Scientist: The site on NifZ, a nitrogen fixation protein from Corallincola, mixes greasy side chains with acidic and basic ones along its strands and loops. How can an 87-residue minibinder cover the greasy parts while still giving the polar groups partners?

The target sequence, possibly one domain of the protein, is: MLNSKFEVGGKVRLIRNVRDDGSYIGKPTIIDGEEMRRGKLLVRRGEVGYVRHVGMFLQDQVIYQVHFLDIDKTIGCRENELIDGDALWQDNLFEYGDNVQLGLSLSRDGEVFANKGDPVSVLGVYRQQDQPTEYRVQWQDQELLLPEKALIAVSC

The starting binder is: MELEEVAKKLGITEEELEKLISFIAKYYKKKGYSPEQIKLIIKYMLKAIKKGDYSPLYRLFFSDDFLSEEGIKALAILIKNKAFTFN

Modelled complex:
Amino acid sequence: MLNSKFEVGGKVRLIRNVRDDGSYIGKPTIIDGEEMRRGKLLVRRGEVGYVRHVGMFLQDQVIYQVHFLDIDKTIGCRENELIDGDALWQDNLFEYGDNVQLGLSLSRDGEVFANKGDPVSVLGVYRQQDQPTEYRVQWQDQELLLPEKALIAVSC
Amino acid sequence: MELEEVAKKLGITEEELEKLISFIAKYYKKKGYSPEQIKLIIKYMLKAIKKGDYSPLYRLFFSDDFLSEEGIKALAILIKNKAFTFN
């Protein structure tokens, strides 16, 4: 079925970084006990482009060939990696796969369970109109949903 | 075993999958990736395909860099077998 969300000539915006290793992760990934290093950045999130072609992979997944004008690159994009080019966009400080740290201590039922400076990994970024950017993160063995102000970059 | 399952998901033969992997490996070698990293990238792609996520494959095919000799040969395998259609 060719019921694609975007059409040829359509303006779109990339909402996730695209790297030359084909991964979403954006950070070292453990595969069978071995570390896969993050590939080079091809297109940064927030870049605007135009759909050149729409394809179908295995009659199942819609794929878009998108030309990003400012960097003069053409790359394949998933449907869930794109939004309408005129839709609301608020850039995020951190990206899926980033290793960051807590910028404040967290408590549950009056008891501190996580401390400022604790390492966390970004698992997802959520944007809603008129709301602060939120991050799903991995802290130890738990997933937390935190506002952007609760996170800070890792110091060297 | 693992290749058999992936080939079935892609609608290609195991022999064709081995050729596809070889072309992808050559592409990454030309980009300067070490053999160890190439192995991991390919493992990542194979694991994604087993879960029904084909985006690691088609992202390469739409990259300007992948429209090399190796990329064209790899894409031809998928088009010949109707795994990929272009509109």

Colleague: We can compare each variant with the running best, which begins as that binder. Every structure and binding effect here is computed, and none is measured.

Scientist: Is the Y33W/K47S variant expected to bind the target more weakly than the running best, or more strongly?

Colleague: Probably neither; they are predicted to be roughly equal. In a binder loop, Tyr33 hydrogen-bonds to target Asp20, whereas tryptophan rests against target Asp21. On helix 3, Ser47 gives up the lysine's salt bridge to target Asp32. New contacts elsewhere may compensate, and the starting design stays.

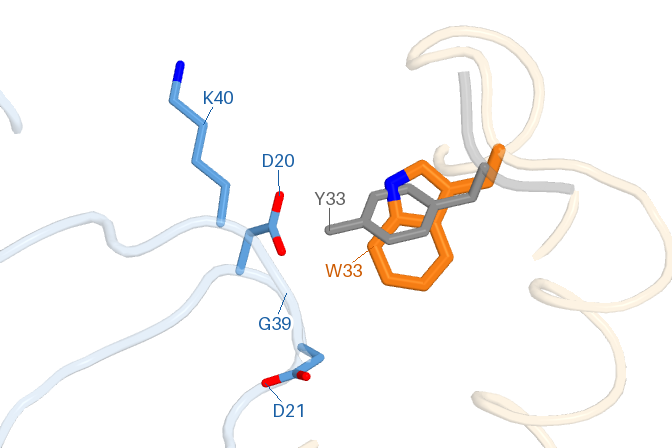
Y33W is shown near target Asp20 and Asp21, with the old side chain gray, the new one orange and target residues blue. The close-ups each come from a single predicted structure, whose polar contacts are dashed; the text goes by what most predictions agree on, which may be fewer bonds.

Scientist: Is S55A/F84Y an improvement over the running best?

Colleague: Yes, a predicted improvement, and it becomes the running best. On helix 4, Ala55 keeps the serine's contact with target Arg78 and adds a backbone hydrogen bond to target Gln61. Loop residue Phe84 touches target Met56, Phe57 and Ile63, while tyrosine keeps only Phe57. Binder Asp53 also gains a hydrogen bond to Gln61, so a better seating there may explain the gain.

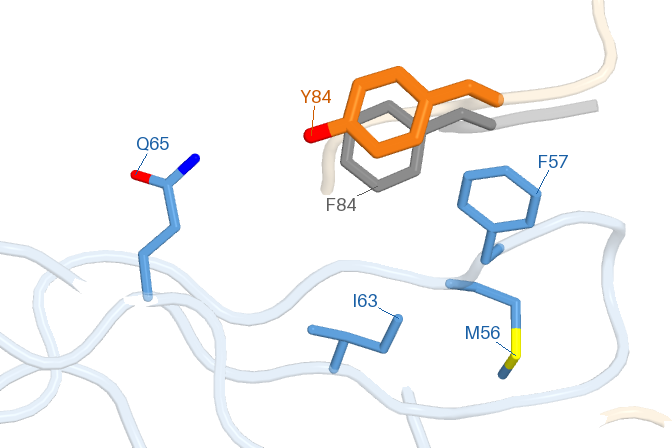
F84Y is shown with target Met56, Phe57, Ile63 and Gln65.

Scientist: Is E36P/D53S likely to harm binding?

Colleague: Yes, it is predicted to be harmful. Loop residue Asp53 has a salt bridge to target Arg78 and that bond to Gln61, and serine loses both. Position 36 hardly reaches the target with either side chain, though proline could disturb helix 3. Either mutation might be responsible.

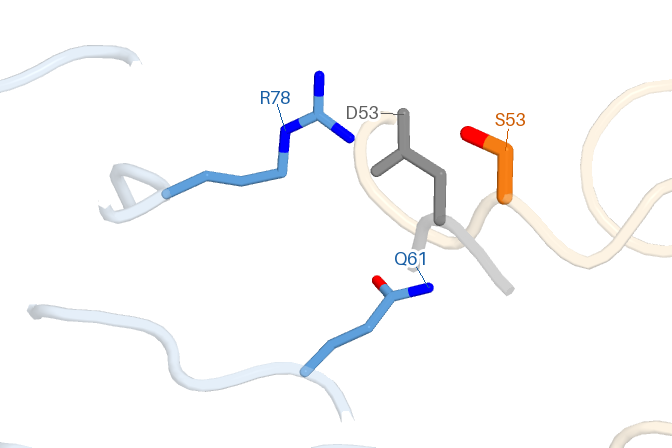
D53S is shown with target Gln61 and Arg78.

Scientist: What happens to predicted binding in the Y33E/Y44H variant?

Colleague: It likely goes up, and both mutations are carried forward. The binder shifts on the target. Glu33 trades the tyrosine's hydrogen bonds to target Asp20 and the Lys40 backbone for salt bridges with target Arg37 and Lys40. On helix 3, Tyr44 lies against target Gly22 and Tyr24, while the smaller histidine meets Asp21, Ile31 and Met36. Charge pairing and a new fit may both contribute.

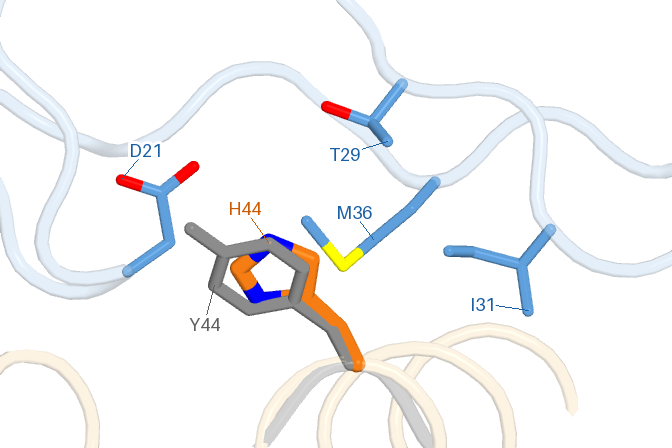
Y44H is shown near target Asp21, Ile31 and Met36, with the old binder laid onto the new pose.

Scientist: Would D53S/Y58Q leave the binder binding any differently from the running best?

Colleague: Yes, it is predicted to bind far more strongly, and becomes the running best. On helix 4, Tyr58 touches target Ile63, Gly76 and Arg78, hydrogen-bonding to the arginine. Glutamine bonds to both Arg78 and Gln61 of the target while lying against Phe57 and Ile63. Its amide can donate and accept, which seems to suit this spot. Asp53 now only grazes Arg78, so the detached Ser53 probably costs little in this pose.

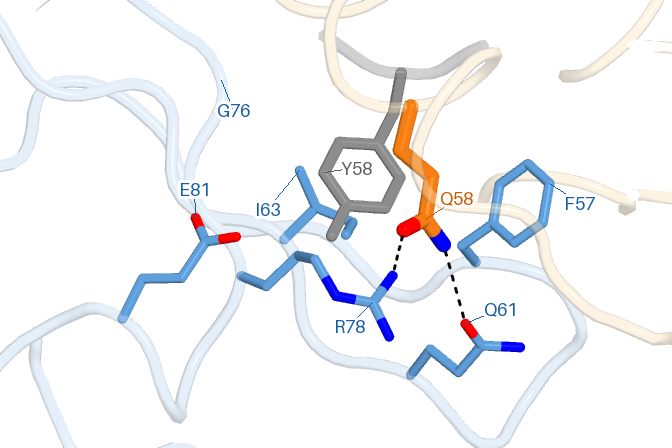
Y58Q is shown with target Phe57, Gln61, Ile63 and Arg78.

Scientist: Is L40F/S63G predicted to bind more weakly or more strongly?

Colleague: Much more weakly, according to the predictions. On helix 3, Leu40 fits against target Ile31, Glu34 and Met36, and the bulkier phenylalanine loses Ile31. Loop residue Ser63 touches target Ile75 and hydrogen-bonds to the Gly76 backbone. Glycine only brushes them and may loosen the loop too.

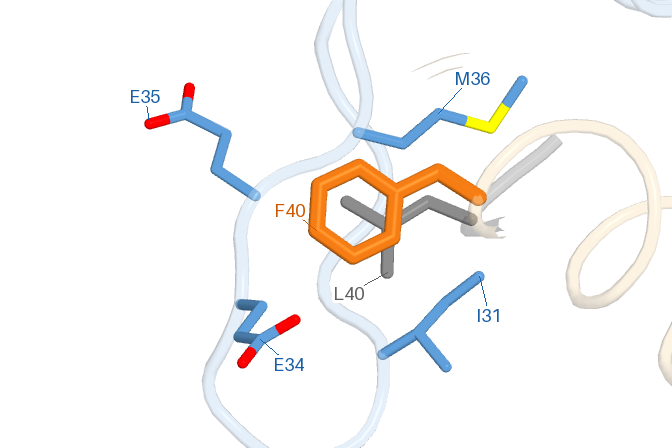
L40F is shown with target Ile31, Glu34 and Met36.

Scientist: Does L40R/Y54I improve on the running best?

Colleague: No, it is predicted to be a large step backward. Binder Arg40 forms a salt bridge with target Glu34 but gives up the leucine's contacts with Ile31 and Met36. On helix 4, replacing Tyr54 with isoleucine keeps target Phe57 but exchanges Leu58 for Gln61. The new charge pair apparently cannot repay the lost nonpolar contact.

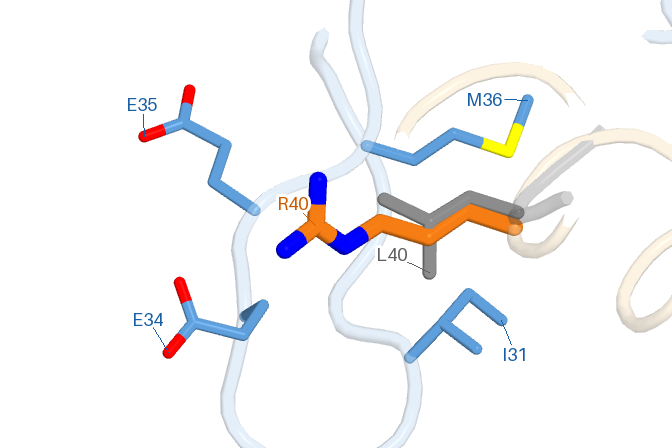
L40R is shown with target Ile31, Glu34 and Met36.

Scientist: Is Y54H/Q58K likely to be harmful?

Colleague: Yes, very harmful in the predictions. His54 keeps the tyrosine's contacts with target Phe57 and Leu58 and adds a hydrogen bond to Gln61. Lys58 retains the glutamine's contacts except the bond to target Arg78. Lysine cannot accept that bond and brings a like charge nearby, a plausible cause, though the histidine may share the blame.

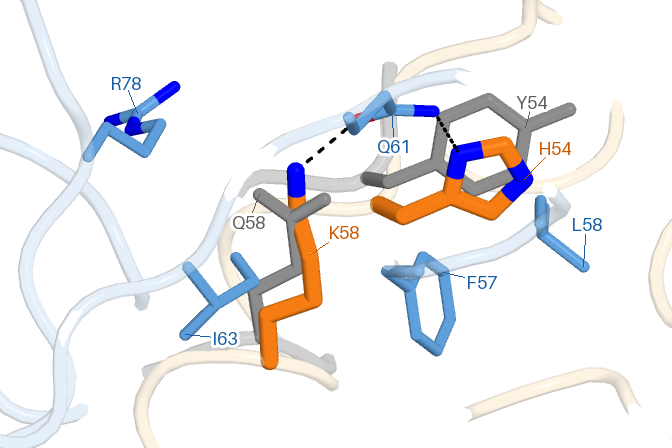
Q58K and Y54H are shown with target Phe57, Leu58, Gln61 and Arg78.

Scientist: What happens to modelled binding with L57P/K82E?

Colleague: It likely drops sharply. Binder Leu57 leans on target Phe57, whereas proline makes no lasting contact and, lacking a backbone NH, may distort helix 4. Loop residue Lys82 has a backbone hydrogen bond to target Gln59, which disappears with glutamate.

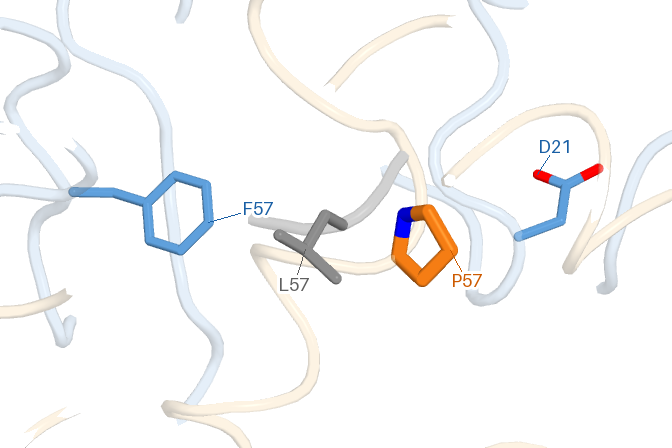
L57P is shown with target Asp21 and Phe57.

Scientist: Would K47E/F86L bind any differently?

Colleague: No, essentially no differently in the predictions, so the running best stays. Glu47 loses the lysine's contact with target Ile31 and its salt bridge to Asp32. Near the binder's end, Phe86 touches target His53, while leucine just skims Val54 and Gly55. These contacts seem dispensable, although a new backbone bond from binder Asn87 to Val54 may offset their loss.

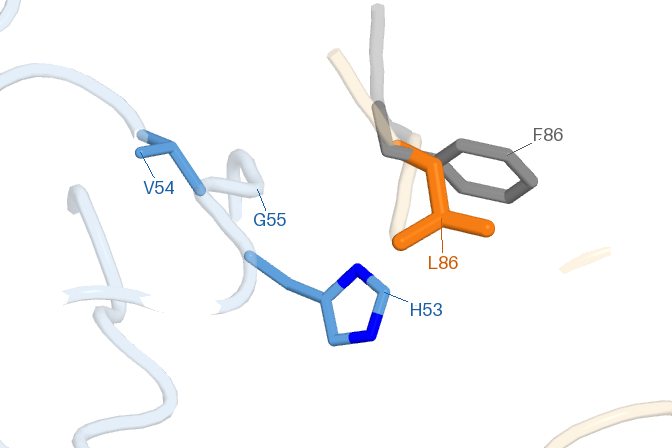
F86L is shown with target His53, Val54 and Gly55.

Scientist: Is H44K/T85I expected to be the weaker binder or the stronger?

Colleague: Weaker, most likely. Lys44 keeps the histidine's contacts with target Ile31 and Met36, adding a salt bridge to Asp21 and a hydrogen bond to Thr29. In the binder's tail, Ile85 preserves the threonine's backbone bond to target Met56. The contacts don't explain this decline.

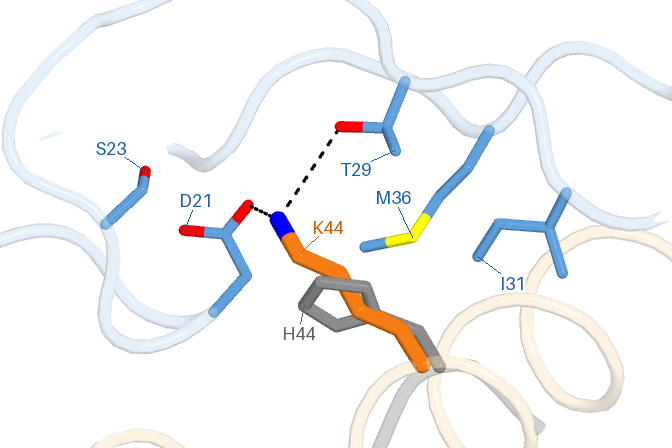
H44K is shown with target Asp21, Thr29, Ile31 and Met36.

Scientist: Is R59I/D64L an improvement?

Colleague: No, a big step backward is predicted. From helix 4, Arg59 touches target Val18, Asp20 and Leu42, hydrogen-bonds to the Gly76 backbone and pairs with Glu81. Isoleucine reaches only Val18. Loop residue Asp64 touches target Lys73 and hydrogen-bonds to the Thr74 backbone, while leucine has no stable contact. Nonpolar side chains seem unable to stand in for these polar links.

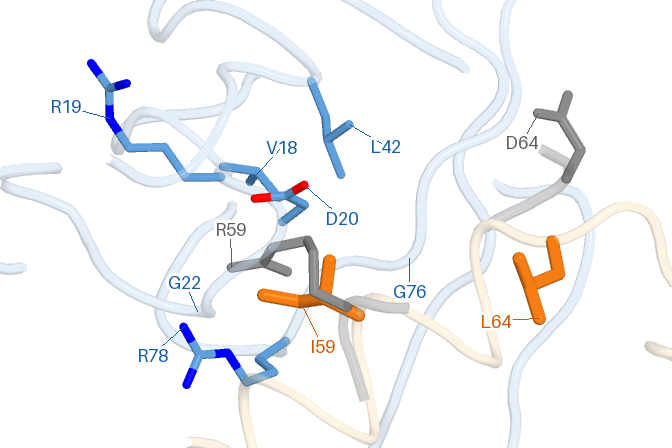
R59I and D64L are shown with target residues including Val18, Asp20, Leu42 and Gly76.

Scientist: Is R59P/F86H likely to do harm?

Colleague: Yes, severe harm is predicted. The variant has no reliable bound arrangement, so its contacts cannot be described. Proline cannot supply Arg59's reach or charge and may break helix 4. I suspect it more than the histidine, since binder Phe86's contact with target His53 has already looked expendable.

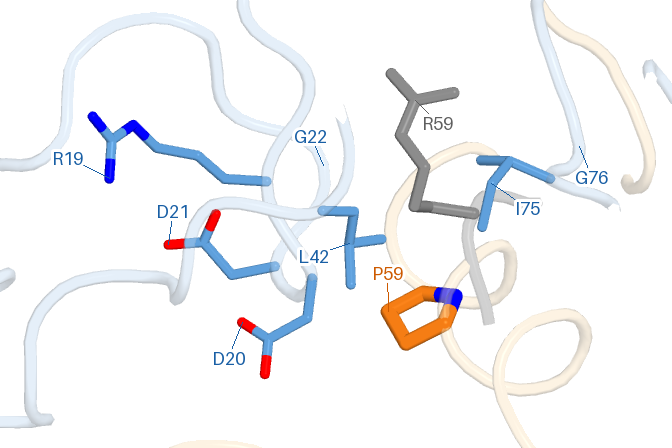
R59P is shown near target Asp20, Leu42 and Gly76, with the variant laid onto the earlier design's pose.

Scientist: What happens to computed binding in the L10M/I41R variant?

Colleague: It likely falls a long way. On helix 1, both Leu10 and methionine sit at the fringe of the interface, near target Leu58. On helix 3, Ile41 contacts target Met36, whereas arginine pairs with Asp20. Binder Glu33 also loses its bridge to target Lys40, and binder Gln37 its packing against target Met36 and Arg37. The arginine may unsettle this whole patch.

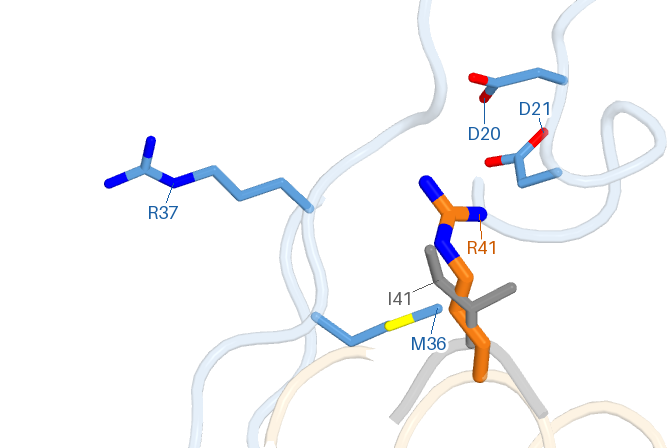
I41R is shown with target Asp20, Met36 and Arg37.

Scientist: Would Q58M/L67Q change binding?

Colleague: Yes, it is expected to bind far more weakly. Met58 keeps the glutamine's contacts with target Phe57 and Ile63 but loses the hydrogen bonds to Gln61 and Arg78. Binder Ser63 also lets go of target Ile75 and Gly76. Loop position 67 scarcely meets target Gln65 as leucine or glutamine, so the missing amide is the likelier cause.

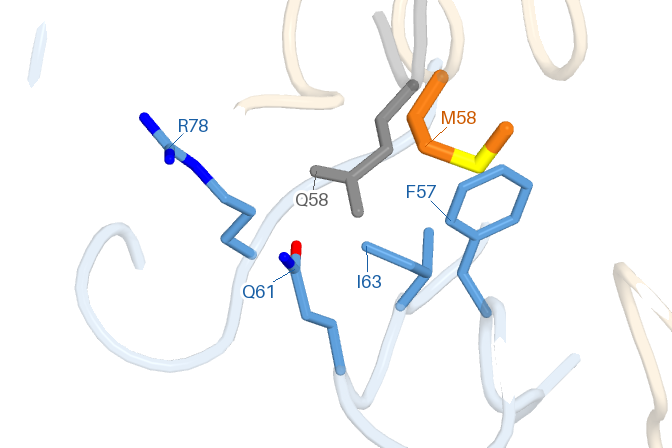
Q58M is shown with target Phe57, Gln61, Ile63 and Arg78.

Scientist: Which design is best overall?

Colleague: The one carrying Y33E/Y44H/D53S/S55A/Y58Q/F84Y. It is predicted to bind far better than the starting design, with a confidently modelled interface.

Its sequence is: MELEEVAKKLGITEEELEKLISFIAKYYKKKGESPEQIKLIIKHMLKAIKKGSYAPLQRLFFSDDFLSEEGIKALAILIKNKAYTFN

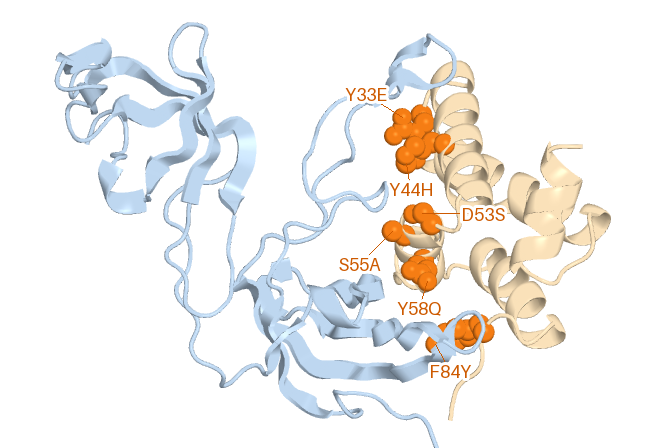
The final complex is shown with the target pale blue, the binder pale orange and side chains that differ from the start as orange spheres.

Scientist: So what does this target want from a binder?

Colleague: Every mutation comes paired with another, so single-position preferences are inferences. On helix 4, the predictions favor glutamine at 58, bonding to target Gln61 and Arg78, and arginine at 59, reaching target Gly76 and Glu81. Beside them, binder Tyr54, Leu57 and Phe62 cover target Phe57. On helix 3, they favor Leu40, Ile41 and His44 over the target's Ile31 and Met36 patch, with binder Glu33 facing target Arg37 and Lys40.

In the loops, they favor keeping Ser63 and Asp64, which bond to the target's backbone, while binder residues 83 and 85 pair backbone to backbone with target Leu58 and Met56. Binder positions 47 and 86 look tolerant. The predictions argue against prolines in the contacting helices, lysine or methionine at 58, nonpolar replacements at 59 and 64, and trading nonpolar contact at 40 or 41 for a salt bridge.